# Building a Nanobody Interface on an Ig-like Domain

The target is an Ig-like domain-containing protein from Actinomadura.

Target sequence: MRSLTALFLLLCAACTSHDPPKAAQPKPGPCESGDVTLTARRGERPPPLCLTVGAVLRVVAEPSSRQPWSPLTSTDEQVLSCVSRPGSEGTITATCTARRPGRATVATVTAPFPGDPRGPAQFRWTRQIEVVAHGRA

Starting nanobody sequence: QVQLQESGGGLVQPGGSLRLSCAASGSISSINIMGWYRQVPGKERELVATINSAGDTVFADSARGRFTISRGNAKNTVYLQMNNLKPEDTAVYYCWSLRIPPGFTDTWGQGTQVTVSS

The predicted pose of the binder on its target:
Amino acid sequence: MRSLTALFLLLCAACTSHDPPKAAQPKPGPCESGDVTLTARRGERPPPLCLTVGAVLRVVAEPSSRQPWSPLTSTDEQVLSCVSRPGSEGTITATCTARRPGRATVATVTAPFPGDPRGPAQFRWTRQIEVVAHGRA
Amino acid sequence: QVQLQESGGGLVQPGGSLRLSCAASGSISSINIMGWYRQVPGKERELVATINSAGDTVFADSARGRFTISRGNAKNTVYLQMNNLKPEDTAVYYCWSLRIPPGFTDTWGQGTQVTVSS
Repeated sequence: MRSLTALFLLLCAACTSHDPPKAAQPKPGPCESGDVTLTARRGERPPPLCLTVGAVLRVVAEPSSRQPWSPLTSTDEQVLSCVSRPGSEGTITATCTARRPGRATVATVTAPFPGDPRGPAQFRWTRQIEVVAHGRA
Repeated sequence: QVQLQESGGGLVQPGGSLRLSCAASGSISSINIMGWYRQVPGKERELVATINSAGDTVFADSARGRFTISRGNAKNTVYLQMNNLKPEDTAVYYCWSLRIPPGFTDTWGQGTQVTVSS
């Protein structure tokens, strides 16, 4: 009696051996671990940015003299802590530090447009930030 | 679901001072930026000052050096101290707040009149 049953069992074993690991921690591609500088521009919708804990994000908003940018804010200061300073010509410069794993959105808005009292009164800029534990896979 | 209540407006002589207050209520836990805008009849609504949850501020050029903005201890109240007031500061002053999650949600107060007149 030849190994046909054993070959069939090997096929079943191969089907079950080393199941694909559950996505316990799906990670995007490599994340930035150093200093990252971005320019915030009107009408821009940048893709999410991945940072490792300890990374520093600098955001510089384009000039906007008539409609100054607001101080940049983070939706979760425990994940991504930001400090903003106004500059000349309505610019804003912010330095953000990735503190712990999680997600945060950084955002700034301009002052209202002249002549639009009822519509969206300002331009809005956001960037979604994902912070991961240090070390690349 | 955020409501803003302004107070502190009124009539003042040139060179005088006023302190505006704005109290936020409702779903306030995610208010990220608060501030003040103003509107002169027949003109566009313009920025006066903003402050974020970290305490960083931005002022319009017309306000810088004369006005200060601060938050109360619970961070749901914003104050505008206006000093050395001029007739051109006469306007309706609106409190404004921005809540980022979910989405971007602006909330405006009903406004408080400031009149600077001799």

The structures and the effects on binding described here are all computed from a structural model rather than measured, so read them as likely but unverified.

## Three loops against the strands

The first mutant carries Asn32Leu in CDR1, Thr50Ile in CDR2 and Leu98Arg in CDR3. The binding outcome for Asn32Leu/Thr50Ile/Leu98Arg, with the starting design as the point of comparison, is predicted to be a large loss, so the starting design remains the current lead. There, the binder's Asn32 rests against target Thr73, Leu98 sits on target Val109, and Thr50 only grazes Ser70 and Pro71. The model finds no reliable placement for the mutant, so its new contacts cannot be read. One likely problem is the charge that arginine brings to a spot where leucine meets a nonpolar valine.

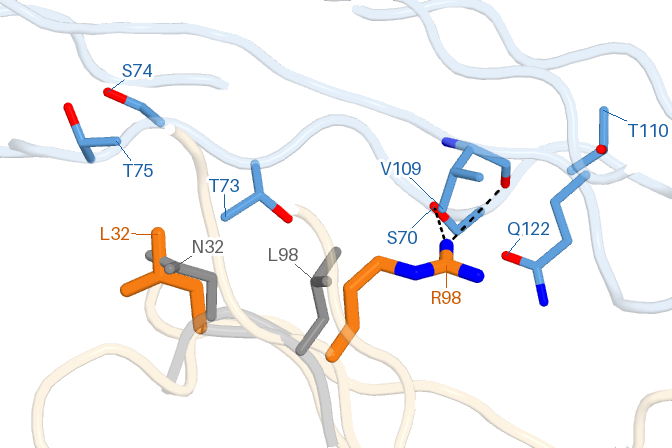
Close-up of Asn32Leu and Leu98Arg near target Thr73 and Val109, with the old side chains in gray, the new ones in orange and the target's residues in blue. The close-ups each come from a single predicted structure, whose polar contacts are dashed; the text counts only contacts that most of the models share.

## CDR2 around Pro71 and Ser84

The next mutant changes CDR2 alone, with Thr50Trp, Ala54Ile and Asp56Asn. With Thr50Trp/Ala54Ile/Asp56Asn, the predicted hold of the binder on the target tightens, and this mutant becomes the current lead. Trp50 now covers target Pro68, Trp69, Ser70, Pro71 and Ala111, where threonine made only slight contact. Ile54 reaches Glu77. Asn56 keeps the hydrogen bond to the backbone of Ser84 but gives up aspartate's contacts with Pro71 and Val83. The broad aromatic surface of Trp50 probably helps most, though the three mutations are not tested apart.

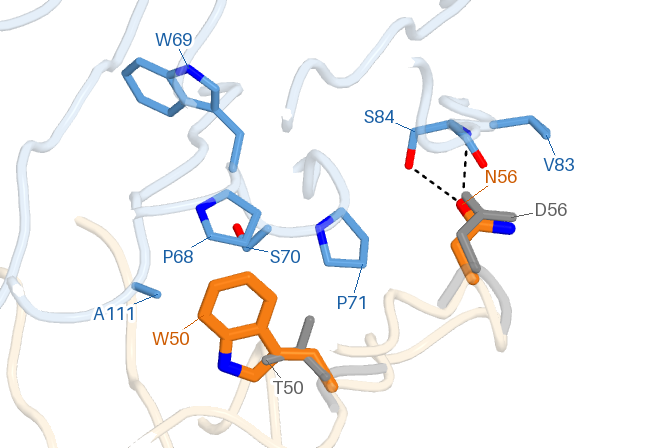
Close-up of Thr50Trp and Asp56Asn, with target Pro68, Trp69, Ser70, Pro71, Ser84 and Ala111.

Asn56Tyr and Val58Gln in CDR2 come next, together with Phe104Gly in CDR3. Predicted binding affinity following Asn56Tyr/Val58Gln/Phe104Gly turns out far lower, and the lead is kept. In that lead, Asn56 bonds to the Ser84 backbone, Val58 touches target Pro71 and Pro86, and Phe104 lies against Ala107, Val109, Arg124 and Thr126. The mutant's pose is too uncertain to show what replaces these contacts. Glycine has no side chain to fill phenylalanine's place, which may account for part of the drop.

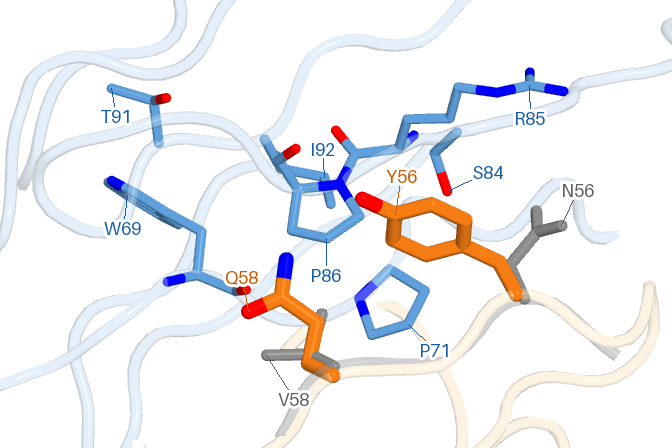
Close-up of Asn56Tyr and Val58Gln laid onto the earlier design's pose, near target Pro71, Ser84 and Pro86.

The following mutant combines Asn52Leu and Asn56Val in CDR2 with Leu98Phe in CDR3. Of the two, the current lead and the Asn52Leu/Asn56Val/Leu98Phe variant, the better predicted binder of the target, by a wide margin, is the current lead. Its Asn52 touches target Pro71 and bonds to the backbone of Leu72, while Asn56 does the same for the backbone of Ser84. Leucine and valine have no polar side-chain group to make such bonds, a plausible reason for the result. The mutant has no dependable pose, and the share due to Leu98Phe at Val109 is unknown.

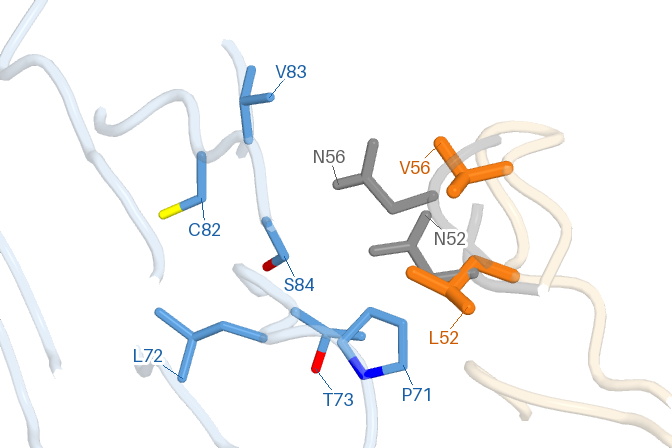
Close-up of Asn52Leu and Asn56Val, with target Pro71, Leu72, Val83 and Ser84.

Three CDR2 positions then change at once: Trp50Ile, Asn52Glu and Val58Met. The binding outcome for Trp50Ile/Asn52Glu/Val58Met, with the current lead as the point of comparison, is predicted to be a large loss, and the lead stands. All three lead residues touch target Pro71; Trp50 also spreads over Pro68, Trp69, Ser70 and Ala111, and Val58 reaches Pro86. Isoleucine is smaller than tryptophan and not aromatic, so it probably covers less of this patch. With no trustworthy pose, the effects of the three cannot be separated.

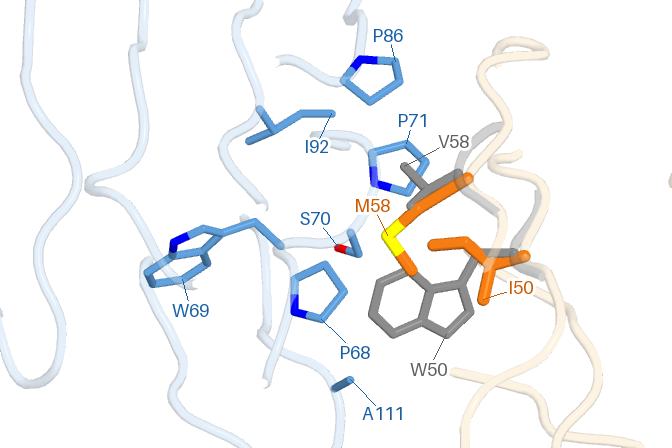
Close-up of Trp50Ile and Val58Met laid onto the earlier design's pose, near target Pro68, Trp69, Ser70, Pro71 and Pro86.

## Where CDR1 meets CDR2

This mutant has one mutation in each loop: Asn32Thr, Trp50Ile and Phe104Asp. With Asn32Thr/Trp50Ile/Phe104Asp, the predicted hold of the binder on the target loosens greatly, so nothing is carried forward. The lead's Asn32 meets target Thr73, Trp50 covers the Pro68 to Pro71 stretch, and Phe104 lies partly on Ala107 and Val109. Aspartate puts a negative charge beside those nonpolar residues, a likely handicap even with target Arg124 nearby. The model does not settle on a pose that would test this.

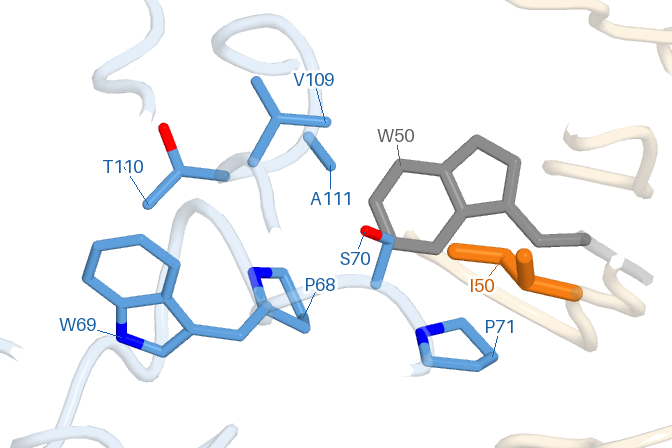
Close-up of Trp50Ile, with target Pro68, Trp69, Ser70, Pro71 and Ala111.

Ile33Leu in CDR1 now joins Asn56Asp and Thr57Gln in CDR2. Predicted binding affinity following Ile33Leu/Asn56Asp/Thr57Gln turns out higher, and this mutant becomes the current lead. Leu33 settles on target Pro71, which isoleucine only brushed. Asp56 regains contact with Pro71 and Val83, and hydrogen-bonds to both the backbone and the side chain of Ser84. Gln57 stays at the margin by Pro71 and Pro86, as threonine did. The extra bonding at Ser84 is a reasonable explanation, but Leu33 may contribute too.

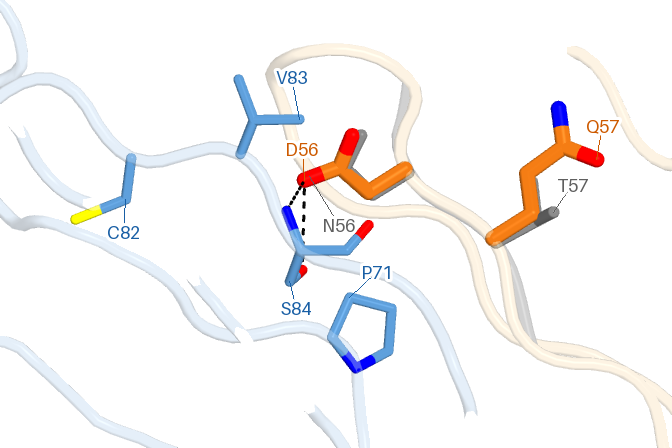
Close-up of Asn56Asp and Thr57Gln, with target Pro71, Val83 and Ser84.

Next come Leu33Ala in CDR1 and Ile54Leu and Asp56Glu in CDR2. Of the two, the current lead and the Leu33Ala/Ile54Leu/Asp56Glu variant, the better predicted binder of the target is the current lead, by a large margin. Here the binder shifts on the target. Ala33 has no lasting contact, Leu54 keeps Glu77 but loses Val83, and Glu56 loses aspartate's bonds to Ser84. Trp50 also gives up Trp69 and Ser70. Glu56 now lies near target Glu77, and repulsion between these like charges may contribute.

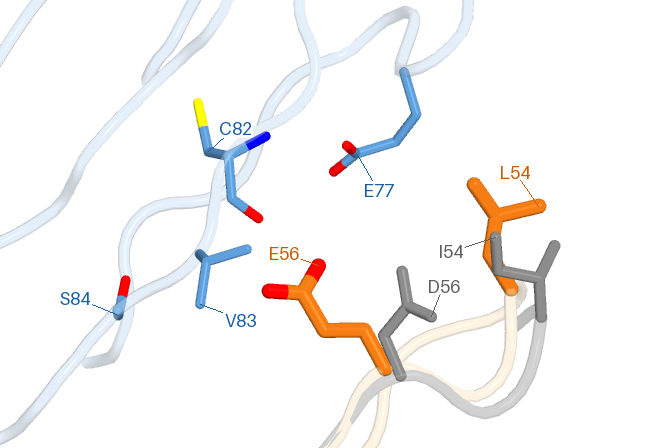
Close-up of Ile54Leu and Asp56Glu, the old binder laid onto the new pose, near target Glu77, Val83 and Ser84.

Leu33Asp, Ile54Gln and Phe104Val form the next mutant. The binding outcome for Leu33Asp/Ile54Gln/Phe104Val, with the current lead as the point of comparison, is predicted to be a large loss, and the lead is retained. It has Leu33 on target Pro71, Ile54 on Glu77 and Val83, and Phe104 across Ala107, Val109, Arg124 and Thr126. Valine is nonpolar like phenylalanine but much smaller, so it probably leaves part of that last surface uncovered. No convincing pose emerges to show how the mutant sits.

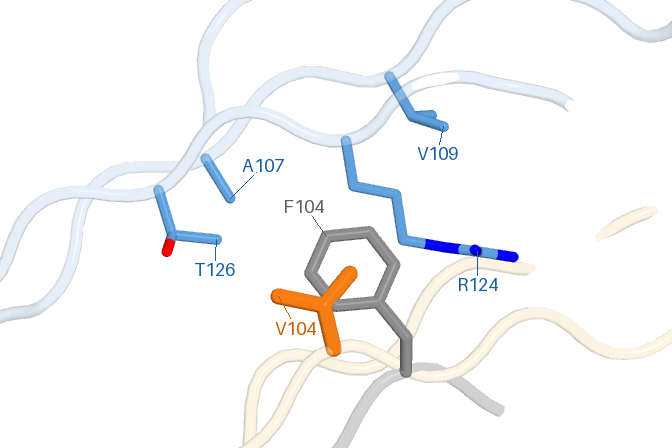
Close-up of Phe104Val, with target Ala107, Val109, Arg124 and Thr126.

Leu33Tyr is then combined with Trp50Thr and Asp56Ser. With Leu33Tyr/Trp50Thr/Asp56Ser, the predicted hold of the binder on the target loosens greatly, and the lead does not change. Its Leu33, Trp50 and Asp56 all meet at target Pro71, with Trp50 extending to Thr110 and Ala111 and Asp56 bonding to Ser84. Threonine is far smaller than tryptophan, which likely leaves much of this patch bare. The pose is unclear, so the contributions of Tyr33 and Ser56 remain open.

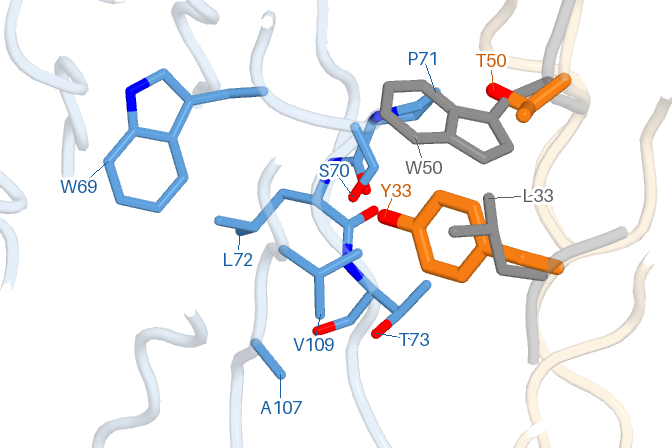
Close-up of Leu33Tyr and Trp50Thr laid onto the earlier design's pose, near target Trp69, Ser70 and Pro71.

## CDR3 from Thr75 to Val109

Ile54Ala in CDR2 is paired here with Ile100Val and Pro101Asp in CDR3. Predicted binding affinity following Ile54Ala/Ile100Val/Pro101Asp turns out higher, and the mutant becomes the current lead. Asp101 keeps proline's contact with target Thr75 and adds a hydrogen bond to Thr105, a likely source of the gain. Val100 stays on Ala107 while exchanging Thr73 for Thr75 and Thr105. Ala54 retains only faint contact with Glu77 and Cys82, and Phe104 leaves Ala107, so the change also has its costs.

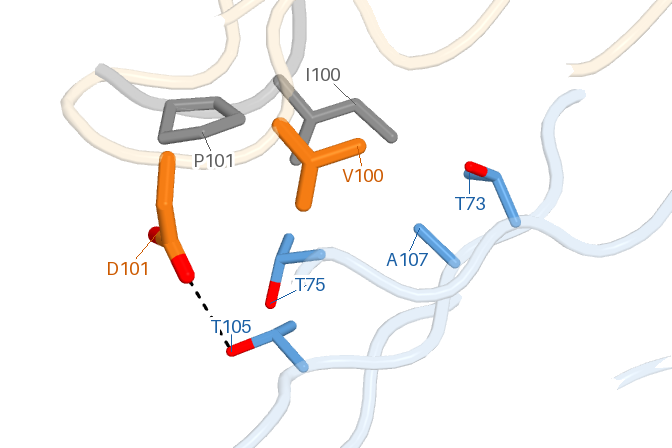
Close-up of Ile100Val and Pro101Asp, with target Thr73, Thr75, Thr105 and Ala107.

Asn52Met in CDR2 now accompanies Val100Gln and Asp101Leu in CDR3. Of the two, the current lead and the Asn52Met/Val100Gln/Asp101Leu variant, the better predicted binder of the target is clearly the current lead, with a large gap between them. It bonds through Asn52 to the Leu72 backbone and through Asp101 to target Thr105, and Val100 rests on Thr75, Thr105 and Ala107. Neither methionine nor leucine can replace those polar bonds, which probably matters. The mutant's own contacts stay unresolved.

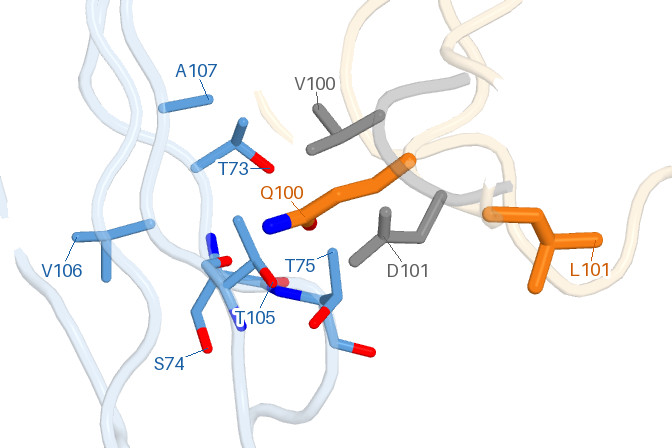
Close-up of Val100Gln and Asp101Leu laid onto the earlier design's pose, near target Thr75, Thr105 and Ala107.

Asn32Asp, Leu98Arg and Phe104Ile follow. The binding outcome for Asn32Asp/Leu98Arg/Phe104Ile, with the current lead as the point of comparison, is predicted to be a large loss, so the lead holds its place. In it, the backbone of Asn32 hydrogen-bonds to target Thr73, Leu98 lightly touches Val109, and Phe104 covers Val109, Arg124 and Thr126. Arg98 may again suffer from placing a charge by Val109, while isoleucine lacks phenylalanine's ring. Without a firm pose, the blame cannot be divided.

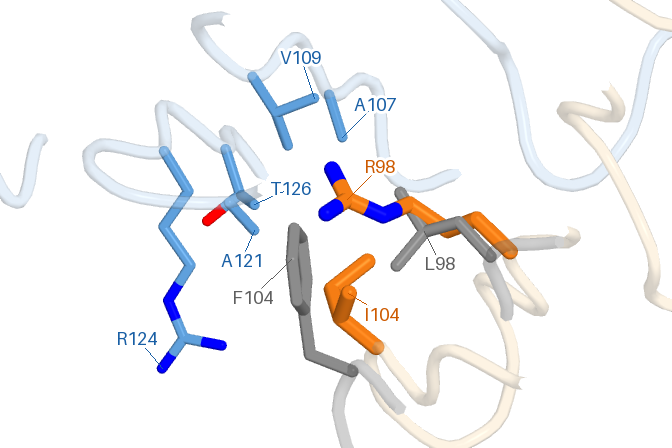
Close-up of Leu98Arg and Phe104Ile laid onto the earlier design's pose, near target Val109, Arg124 and Thr126.

## Both ends of the interface

The next mutant brings Trp50Thr and Gln57Thr in CDR2 together with Val100Ile in CDR3. With Trp50Thr/Gln57Thr/Val100Ile, the predicted hold of the binder on the target loosens, and the lead is kept. Thr50 just grazes Ser70 and Pro71, whereas Trp50 also covers Trp69, Thr110 and Ala111; this lost coverage is the likeliest reason. Position 57 hardly changes. Ile100 takes up Thr73 but drops Thr105, and Asp56 loses its bond to the Ser84 side chain.

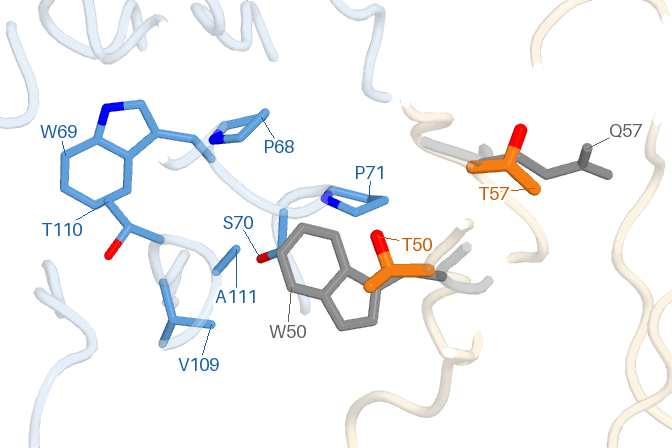
Close-up of Trp50Thr and Gln57Thr, with target Trp69, Ser70, Pro71, Thr110 and Ala111.

Asn32Thr, Leu98Ile and Phe104Tyr make up another mutant. Predicted binding affinity following Asn32Thr/Leu98Ile/Phe104Tyr turns out lower, and the lead is unchanged. Tyr104 holds on to target Arg124 but loses Val109 and Thr126, perhaps because its hydroxyl group suits this partly nonpolar site less well. Thr32 touches Thr73 and Thr75 without the backbone hydrogen bond seen at Asn32, and Ile98 has no lasting contact.

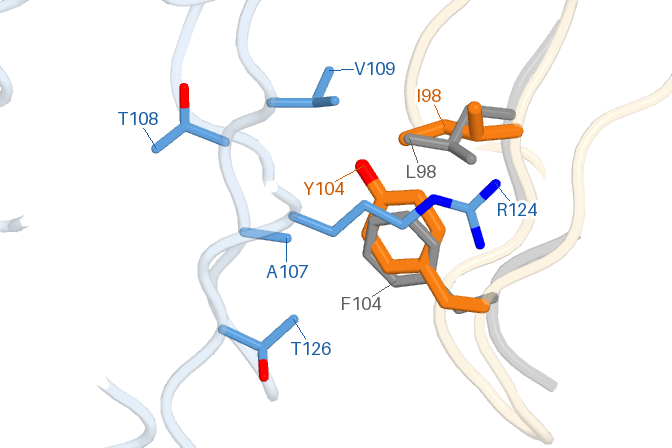
Close-up of Leu98Ile and Phe104Tyr, with target Val109, Arg124 and Thr126.

## The complete interface

The best design overall is the Ile54Ala/Ile100Val/Pro101Asp mutant, predicted to bind far better than the starting design. It differs from the start by Ile33Leu, Thr50Trp, Thr57Gln, Ile100Val and Pro101Asp; positions 54 and 56 have returned to their original alanine and aspartate.

Final nanobody sequence: QVQLQESGGGLVQPGGSLRLSCAASGSISSINLMGWYRQVPGKERELVAWINSAGDQVFADSARGRFTISRGNAKNTVYLQMNNLKPEDTAVYYCWSLRVDPGFTDTWGQGTQVTVSS

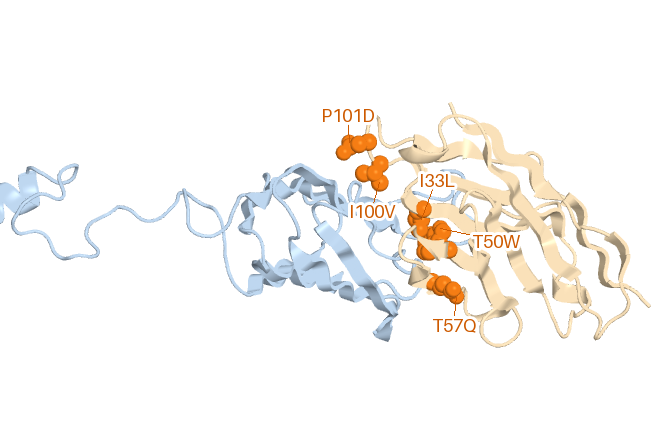
The whole final complex, with the target in pale blue, the binder in pale orange and the side chains that differ from the start as orange spheres.

## What this target wants from a binder

The predictions favor a broad aromatic residue at position 50, over target Trp69, Ser70, Pro71, Thr110 and Ala111. Every mutant with isoleucine or threonine introduced there is predicted to be worse, always alongside other mutations.

Around it, they favor small polar side chains that can hydrogen-bond: Asn52 to the Leu72 backbone and Asp56 to Ser84. Asn56 also appears in an improved design, but tyrosine, valine, glutamate and serine appear only in losing combinations. Leu33 and Val58 add compact nonpolar contacts at Pro71.

In CDR3, Phe104 suits the surface formed by Val109, Arg124 and Thr126; glycine, aspartate, valine, isoleucine and tyrosine all accompany predicted losses. Val100 fits beside Ala107, and Asp101 offers a bond to Thr105. Keeping Asn32 by Thr73 and Leu98 near Val109 also looks prudent, although no mutation at either site is tested alone.

What to avoid is charge beside Val109, an acid long enough to approach Glu77, and the loss of Trp50 or Phe104. Position 54 seems more tolerant, since isoleucine and alanine each arrive in an improved design, and position 57 makes too little contact to teach much.